# Editing a nanobody against Spea_1764

The target is the bacterial UPF0352 protein Spea_1764, or possibly one domain of it: MAIQSKYSNAQVESIIAELLAVLEKHQSPTDLSLMALGNCVTHLLQKKVPAEAREVVAEQFAKALSRSVKS

The starting binder is a nanobody (VHH): QLQLVESGGGLVQPGGSLRLSCEASGSISIIDDMAWYRQAPGKQRELVAWILSIGFTYYADSVKGRFTISRDNAKNTVYLQMNSLRPEDTAIYYCAAGTVSKRGDLTHWGKGTPVTVSS

Modelled complex:
């Protein structure tokens, strides 16, 4: 994600590497991987974001993703 | 222990502006999201604005376009810029921070800063 962050690139990349390794371990095809990762995002928003803000925050996440994939 | 201290409230005329600040201290590394809530006398506390450290935001419909939440992670401070203030904005404004904890449900609150908008 191309979002400004208080976290170092190394910290973020370490988490990403572990997540991708899980998908590889399961030999997960792209459609299953996107389903699983999308449900993880949904779970985090439902658990951590106030109900009033969830839809707006989900839209902001989607826009950030769309921008990230263009480069 | 995480502590939140609000400042910047006061008495202002309709159409005026105020900038609220909330400085976090103590266990600040566990802060996840931050928010401003408000509570008018006899009413339930309502979410006014919310921000995640990576810039995702939310505003209540009643303040959209007039209020701006921002966050300075280097200063551990969240701000609420309140423009075009109206009498119905009169309330005690509370800073809130969500934390990353094993229980995942703890919200820390400041003591509140009163805002009065009167003609």
């Amino acid at each position: 994600m191309a979002i400004q962050s208080k976290y170092s690139n190394a910290q973020v990349e370490s988490i990403i590497a572990e997540l991708l390794a899980v998908l590889e371990k399961h030999q997960s095809p792209t459609d299953l991987s996107l389903m699983a990762l999308g449900n993880c995002v949904t779970h985090l928003l439902q658990k951590k974001v106030p109900a009033e803000a969830r839809e707006v925050v989900a839209e902001q996440f989607a826009k950030a993703l769309s921008r990230s994939v263009k480069s | 222990q995480l502590q939140l201290v609000e400042s910047g409230g006061g008495l202002v005329q309709p159409g005026g502006s105020l900038r609220l600040s909330c400085e976090a201290s103590g266990s600040i590394s566990i802060i996840d999201d931050m928010a401003w809530y408000r509570q008018a006398p006899g009413k339930q506390r309502e979410l006014v604005a919310w921000i995640l450290s990576i810039g995702f935001t939310y505003y209540a419909d009643s303040v959209k376009g007039r209020f701006t939440i921002s966050r300075d992670n280097a200063k551990n401070t969240v701000y609420l810029q309140m423009n075009s203030l109206r009498p119905e904005d009169t309330a005690i404004y509370y800073c809130a921070a969500g934390t990353v904890s094993k229980r995942g449900d703890l919200t820390h609150w400041g003591k509140g800063t009163p805002v009065t908008v009167s003609s």

The site centers on the target's Val49 and Pro50, in a short loop, and the helix that follows. The binder's second variable loop, CDR2, lays Trp50, Phe56 and Tyr58 against this surface, with framework Leu47 alongside. Numbering runs sequentially along each chain and follows no antibody scheme.

All structures and effects here come from a computer model of the interface, and none has been confirmed by experiment. Each design edits the running best, which is initially the starting binder.

## CDR2 and neighboring CDR1

Q: Binder Phe56 rests on target Val57, Gln60 and Phe61, and binder Tyr58 on target Glu52, Ala53 and Val56. What does F56I/Y58N do?

A: The design is far less likely to bind, by the model, which cannot place it reliably. Lost aromatic packing is a plausible cause, though this pair cannot separate the two edits.

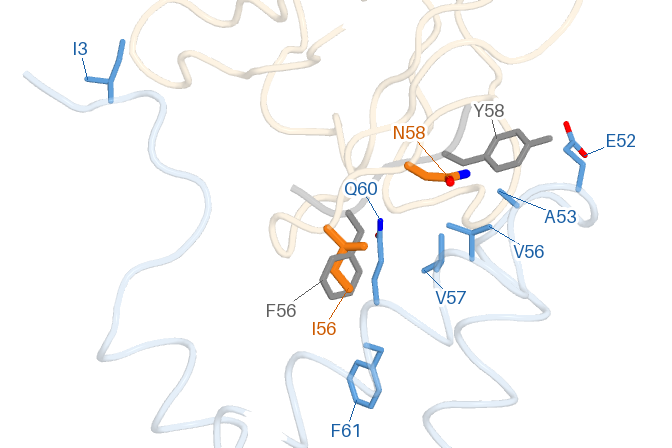
F56I/Y58N near target Glu52, Val56, Gln60 and Phe61, with old side chains gray, new ones orange and target residues blue. Here and below, any dashes link polar atoms that lie close in one sampled model; the discussion ignores those that don't recur across predictions.

Q: Binder Ile54 has no consistent target contact, while Tyr58 lies along the target helix. How does I54A/Y58L fare?

A: The predicted effect is strongly negative, and no dependable pose emerges. Leucine may be a poor substitute for a flat ring, but I54A could also contribute.

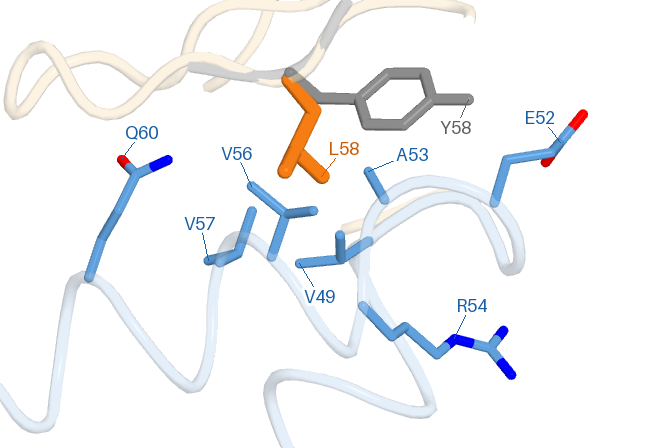
Y58L laid onto the earlier pose, beside target Glu52, Ala53 and Val56.

Q: What happens with F56I alone, replacing the ring that meets target Val57, Gln60 and Phe61?

A: By the model, binding becomes far less likely, and the binder's placement is uncertain. Isoleucine is also hydrophobic, so this patch seems to need the ring's reach or shape.

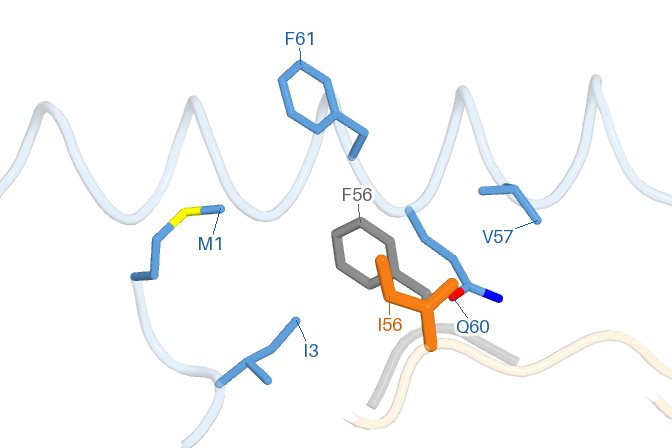
F56I beside target Val57, Gln60 and Phe61.

Q: Binder Asp33, in CDR1, grazes target Lys48. What comes of lengthening it with D33E?

A: The predicted effect is neutral, and the edit is not kept. Glu33 does settle against that lysine, but closer contact with an opposite charge brings no evident gain here.

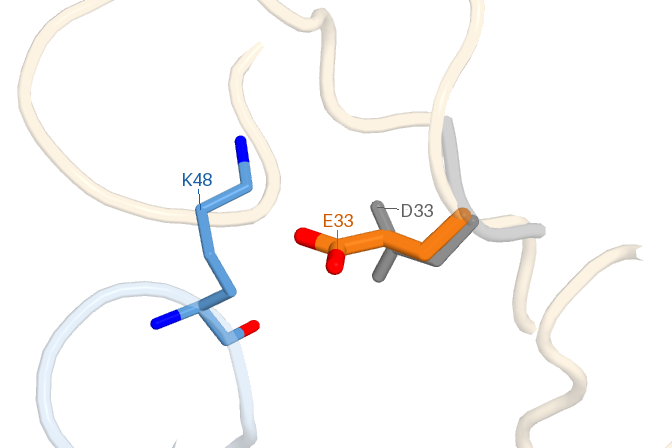
D33E beside target Lys48.

Q: I54W/Y58A enlarges a binder residue with no steady partner and removes the ring on target Glu52, Ala53 and Val56. What follows?

A: The model finds this design much less likely to bind and gives it no reliable position. If the missing tyrosine is responsible, adding a ring elsewhere in CDR2 does not compensate.

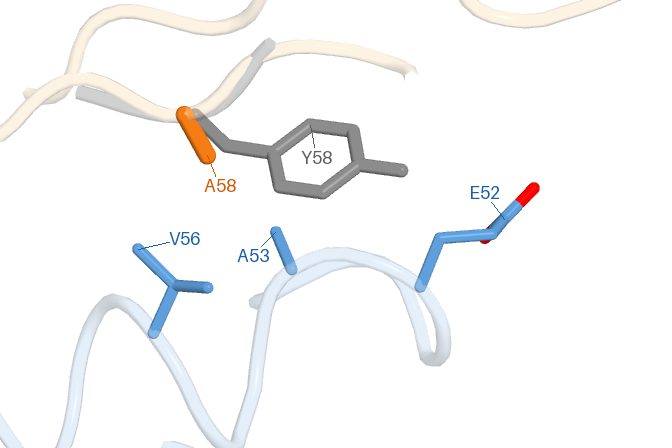
Y58A laid onto the earlier pose, with target Glu52, Ala53 and Val56.

Q: Binder Ile31 makes a backbone hydrogen bond to target Lys6, and binder Phe56 leans on the target helix. What does I31E/F56I do?

A: Its predicted effect is large and negative, with no trustworthy pose. F56I does that by itself, so all we learn about I31E is that it offers no rescue.

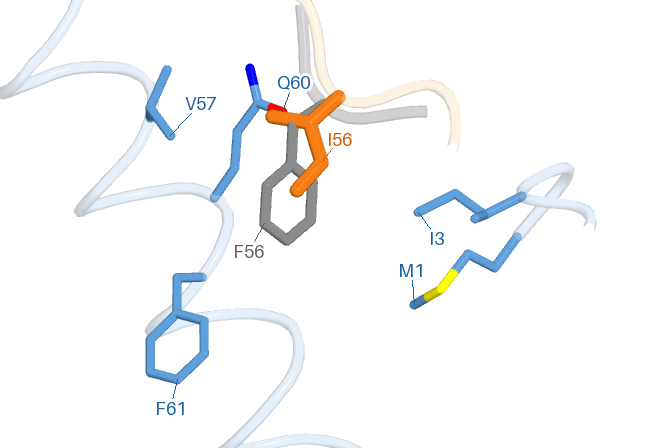
The F56I edit of this pair, near target Val57, Gln60 and Phe61.

## The three CDRs along the target's loop and helices

Q: In CDR3, binder Asp105 has no regular contact with the target. What is the effect of D105P?

A: The design is more likely to bind, by the model, and becomes the running best. Pro105 sits against target Lys48 and Pro50, and binder Leu106 now reaches that target proline too. The rigid ring may hold CDR3 in a suitable shape while adding nonpolar surface.

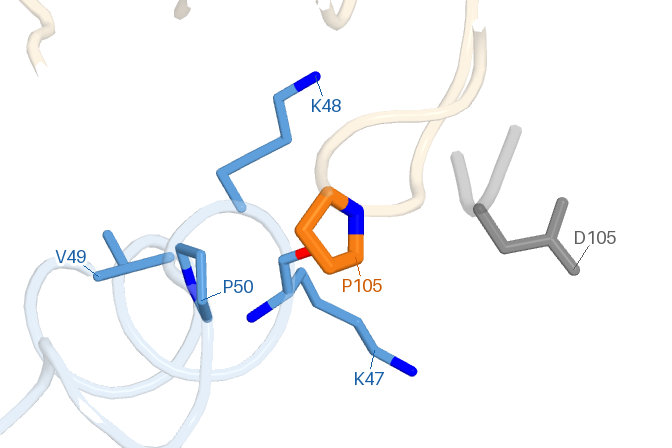
D105P with target Lys47 to Pro50, the old binder laid onto the new pose.

Q: With Pro105 in place, Y58M swaps the ring on target Glu52, Ala53 and Val56 for a flexible chain. How does it compare?

A: The predicted effect is sharply negative, and the model settles on no pose. This single edit isolates binder Tyr58, suggesting that hydrophobic length cannot replace its ring or hydroxyl.

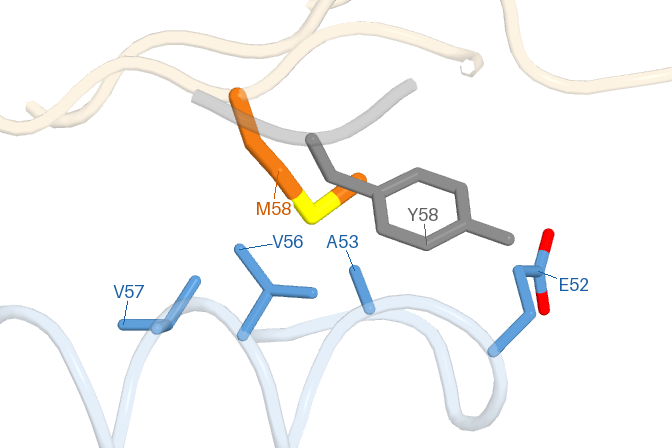
Y58M beside target Glu52, Ala53, Val56 and Val57.

Q: D33S puts a small, uncharged residue where binder Asp33 brushes target Lys48. What happens?

A: The predicted effect is positive, so D33S joins D105P in the running best. Ser33 still only brushes the lysine, but binder Val100 gains a backbone hydrogen bond to it. Since glutamate made no difference, shedding the acid group may free the lysine to engage CDR3.

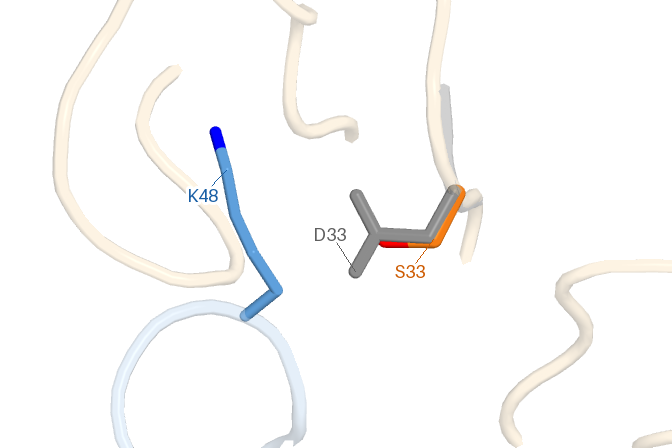
D33S beside target Lys48.

Q: Binder Lys102 has a backbone hydrogen bond to target Lys48, and binder Leu106 contacts target Pro50. What does K102G/L106I do?

A: Binding becomes more likely, by the model, and both edits are carried forward. Gly102 only skims target Lys47 and Lys48, Ile106 has no stable contact, and binder Phe56 loses a contact with target Ile3. These losses do not explain the gain. Removing a positive charge near two lysines might help, but neither edit is tested alone.

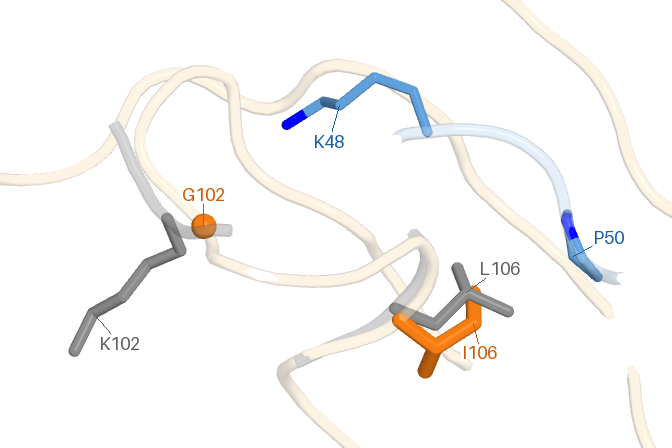
K102G/L106I with target Lys48 and Pro50.

## CDR2 and CDR3

Q: Binder Phe56 now lies against target Gln60 and Phe61. How does F56L fare?

A: This design is less likely to bind, by the model. Leu56 keeps target Gln60 but loses Phe61, suggesting that contact between the two aromatic rings matters.

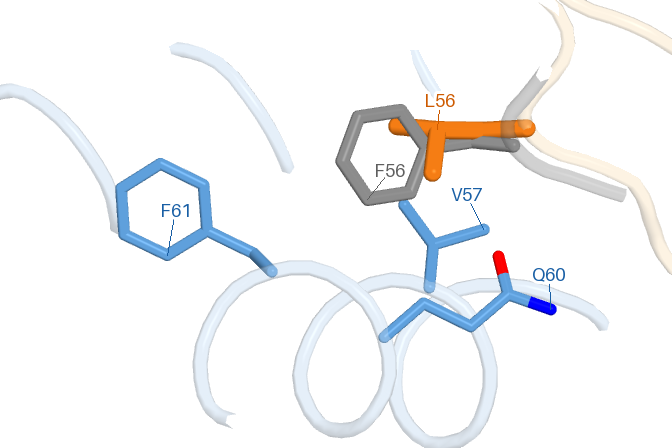
F56L beside target Val57, Gln60 and Phe61.

Q: Binder Gly104 just reaches target Lys47. What does adding a side chain with G104L do?

A: The prediction hardly moves, and the running best stands. Leu104 makes the same faint contact, so its bulk probably finds nothing to fill.

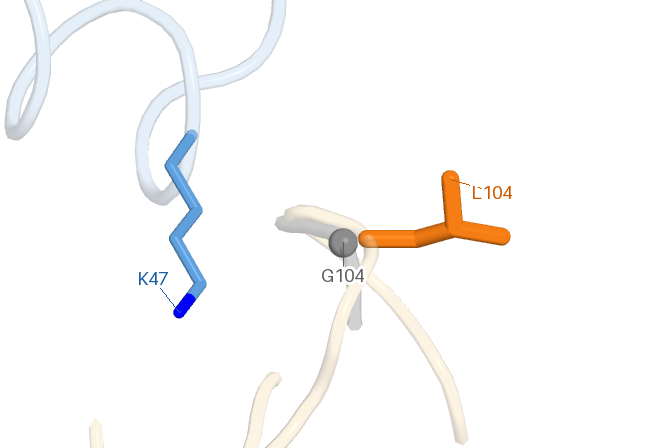
G104L beside target Lys47.

Q: Binder Ile54 now lightly touches target Tyr7. What about I54V?

A: The design is about as likely to bind, by the model, and is not kept. Val54 loses that touch, which apparently contributes little.

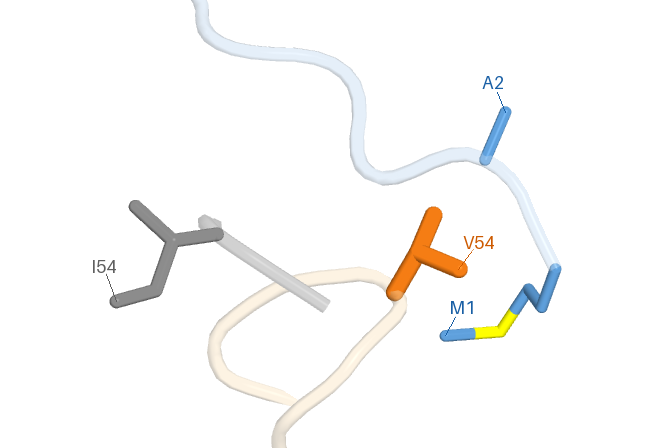
I54V near target Met1 and Ala2, the old binder laid onto the new pose.

Q: Binder Pro105 now contacts target Lys47, Lys48, Val49 and Pro50. What does the reversal P105D do in this setting?

A: It has a large negative predicted effect. Asp105 keeps its hold on target Lys48 to Pro50 but loses Lys47, and binder Thr99 loses its backbone hydrogen bond to target Lys48. That more distant loss supports the idea that proline organizes the loop.

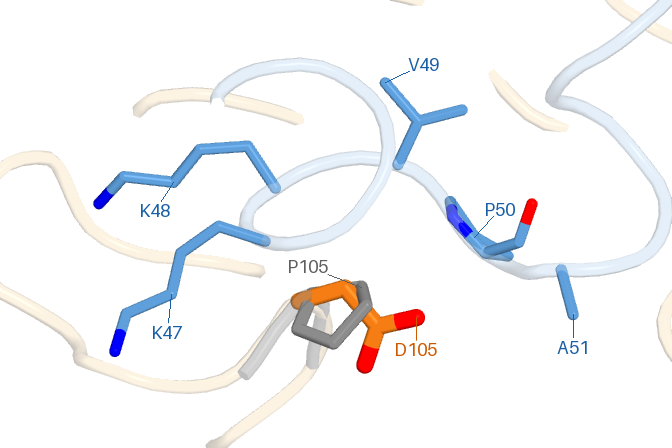
P105D with target Lys47 to Ala51.

Q: Binder Arg103 and Gly104 each graze target Lys47. What comes of R103K/G104Y?

A: The predicted effect is negligible, and neither edit is retained. Both new residues still only graze the lysine, as expected at a tolerant edge of the interface.

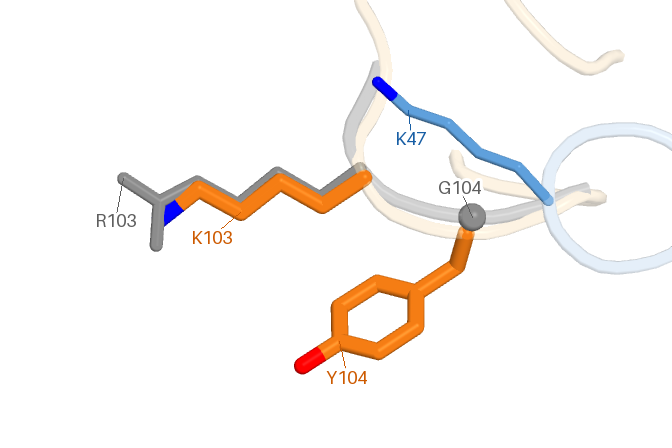
R103K/G104Y beside target Lys47.

Q: Binder Trp50 covers target Val49, Pro50 and Val57. How does W50D compare?

A: By the model, the design is far less likely to bind. Asp50 makes only glancing contact with target Val49, Pro50 and Ala53. A short, charged side chain probably leaves this nonpolar patch poorly covered and is costly to bury.

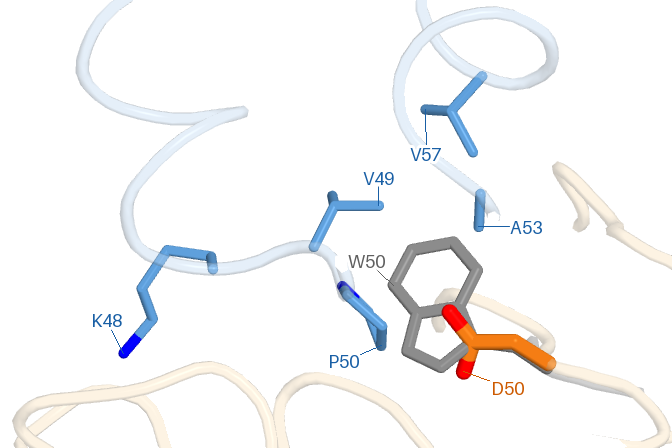
W50D with target Val49, Pro50, Ala53 and Val57.

Q: Binder Val100 makes a backbone hydrogen bond to target Lys48. What happens when V100G removes its side chain?

A: The predicted effect is strongly negative. The hydrogen bond survives and binder Ile54 gains contact with target Ile3, so the contacts do not explain the drop. Glycine may loosen a loop that branched valine restrains.

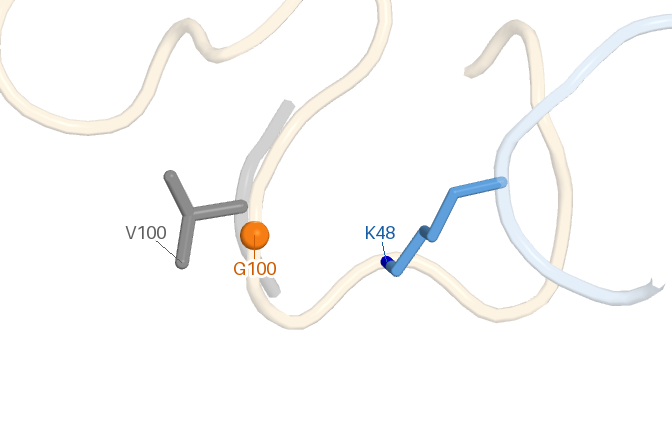
V100G beside target Lys48.

## The whole interface

The overall best design carries D33S/K102G/D105P/L106I: QLQLVESGGGLVQPGGSLRLSCEASGSISIIDSMAWYRQAPGKQRELVAWILSIGFTYYADSVKGRFTISRDNAKNTVYLQMNSLRPEDTAIYYCAAGTVSGRGPITHWGKGTPVTVSS

By the model, it is far more likely to bind than the starting nanobody, and its interface is predicted with moderate confidence.

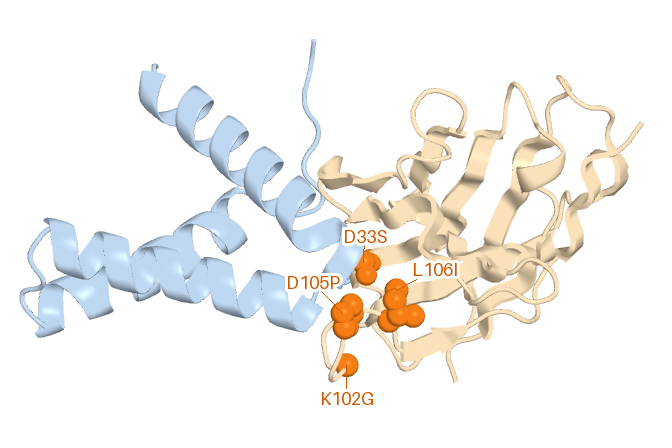
The final complex, with the target pale blue, the binder pale orange and the side chains changed by D33S/K102G/D105P/L106I as orange spheres.

The predictions favor an aromatic CDR2 on the binder: Trp50 over target Val49, Pro50 and Val57, Phe56 against target Gln60 and Phe61, and Tyr58 along target Glu52, Ala53 and Val56. Binder Leu47 adds packing, and binder Thr57 makes a backbone hydrogen bond to target Gln60, though neither is tested by an edit.

They also favor a CDR3 shaped around target Lys47 to Pro50, with proline at binder position 105 and valine at 100. Target Lys48 is the focus, taking backbone hydrogen bonds from binder Thr99 and Val100 and a salt bridge from binder Asp32. Nearby, the binder does better with serine than an acid at 33, and with Gly102 and Ile106 as a pair. Binder Arg71 remains near the like-charged target Lys6, a possible liability left untested.

The predictions are indifferent to trimming binder Ile54 to valine and to the edits tried at 103 and 104. They argue against replacing the CDR2 rings with aliphatic or charged side chains, and against aspartate at 105 or glycine at 100.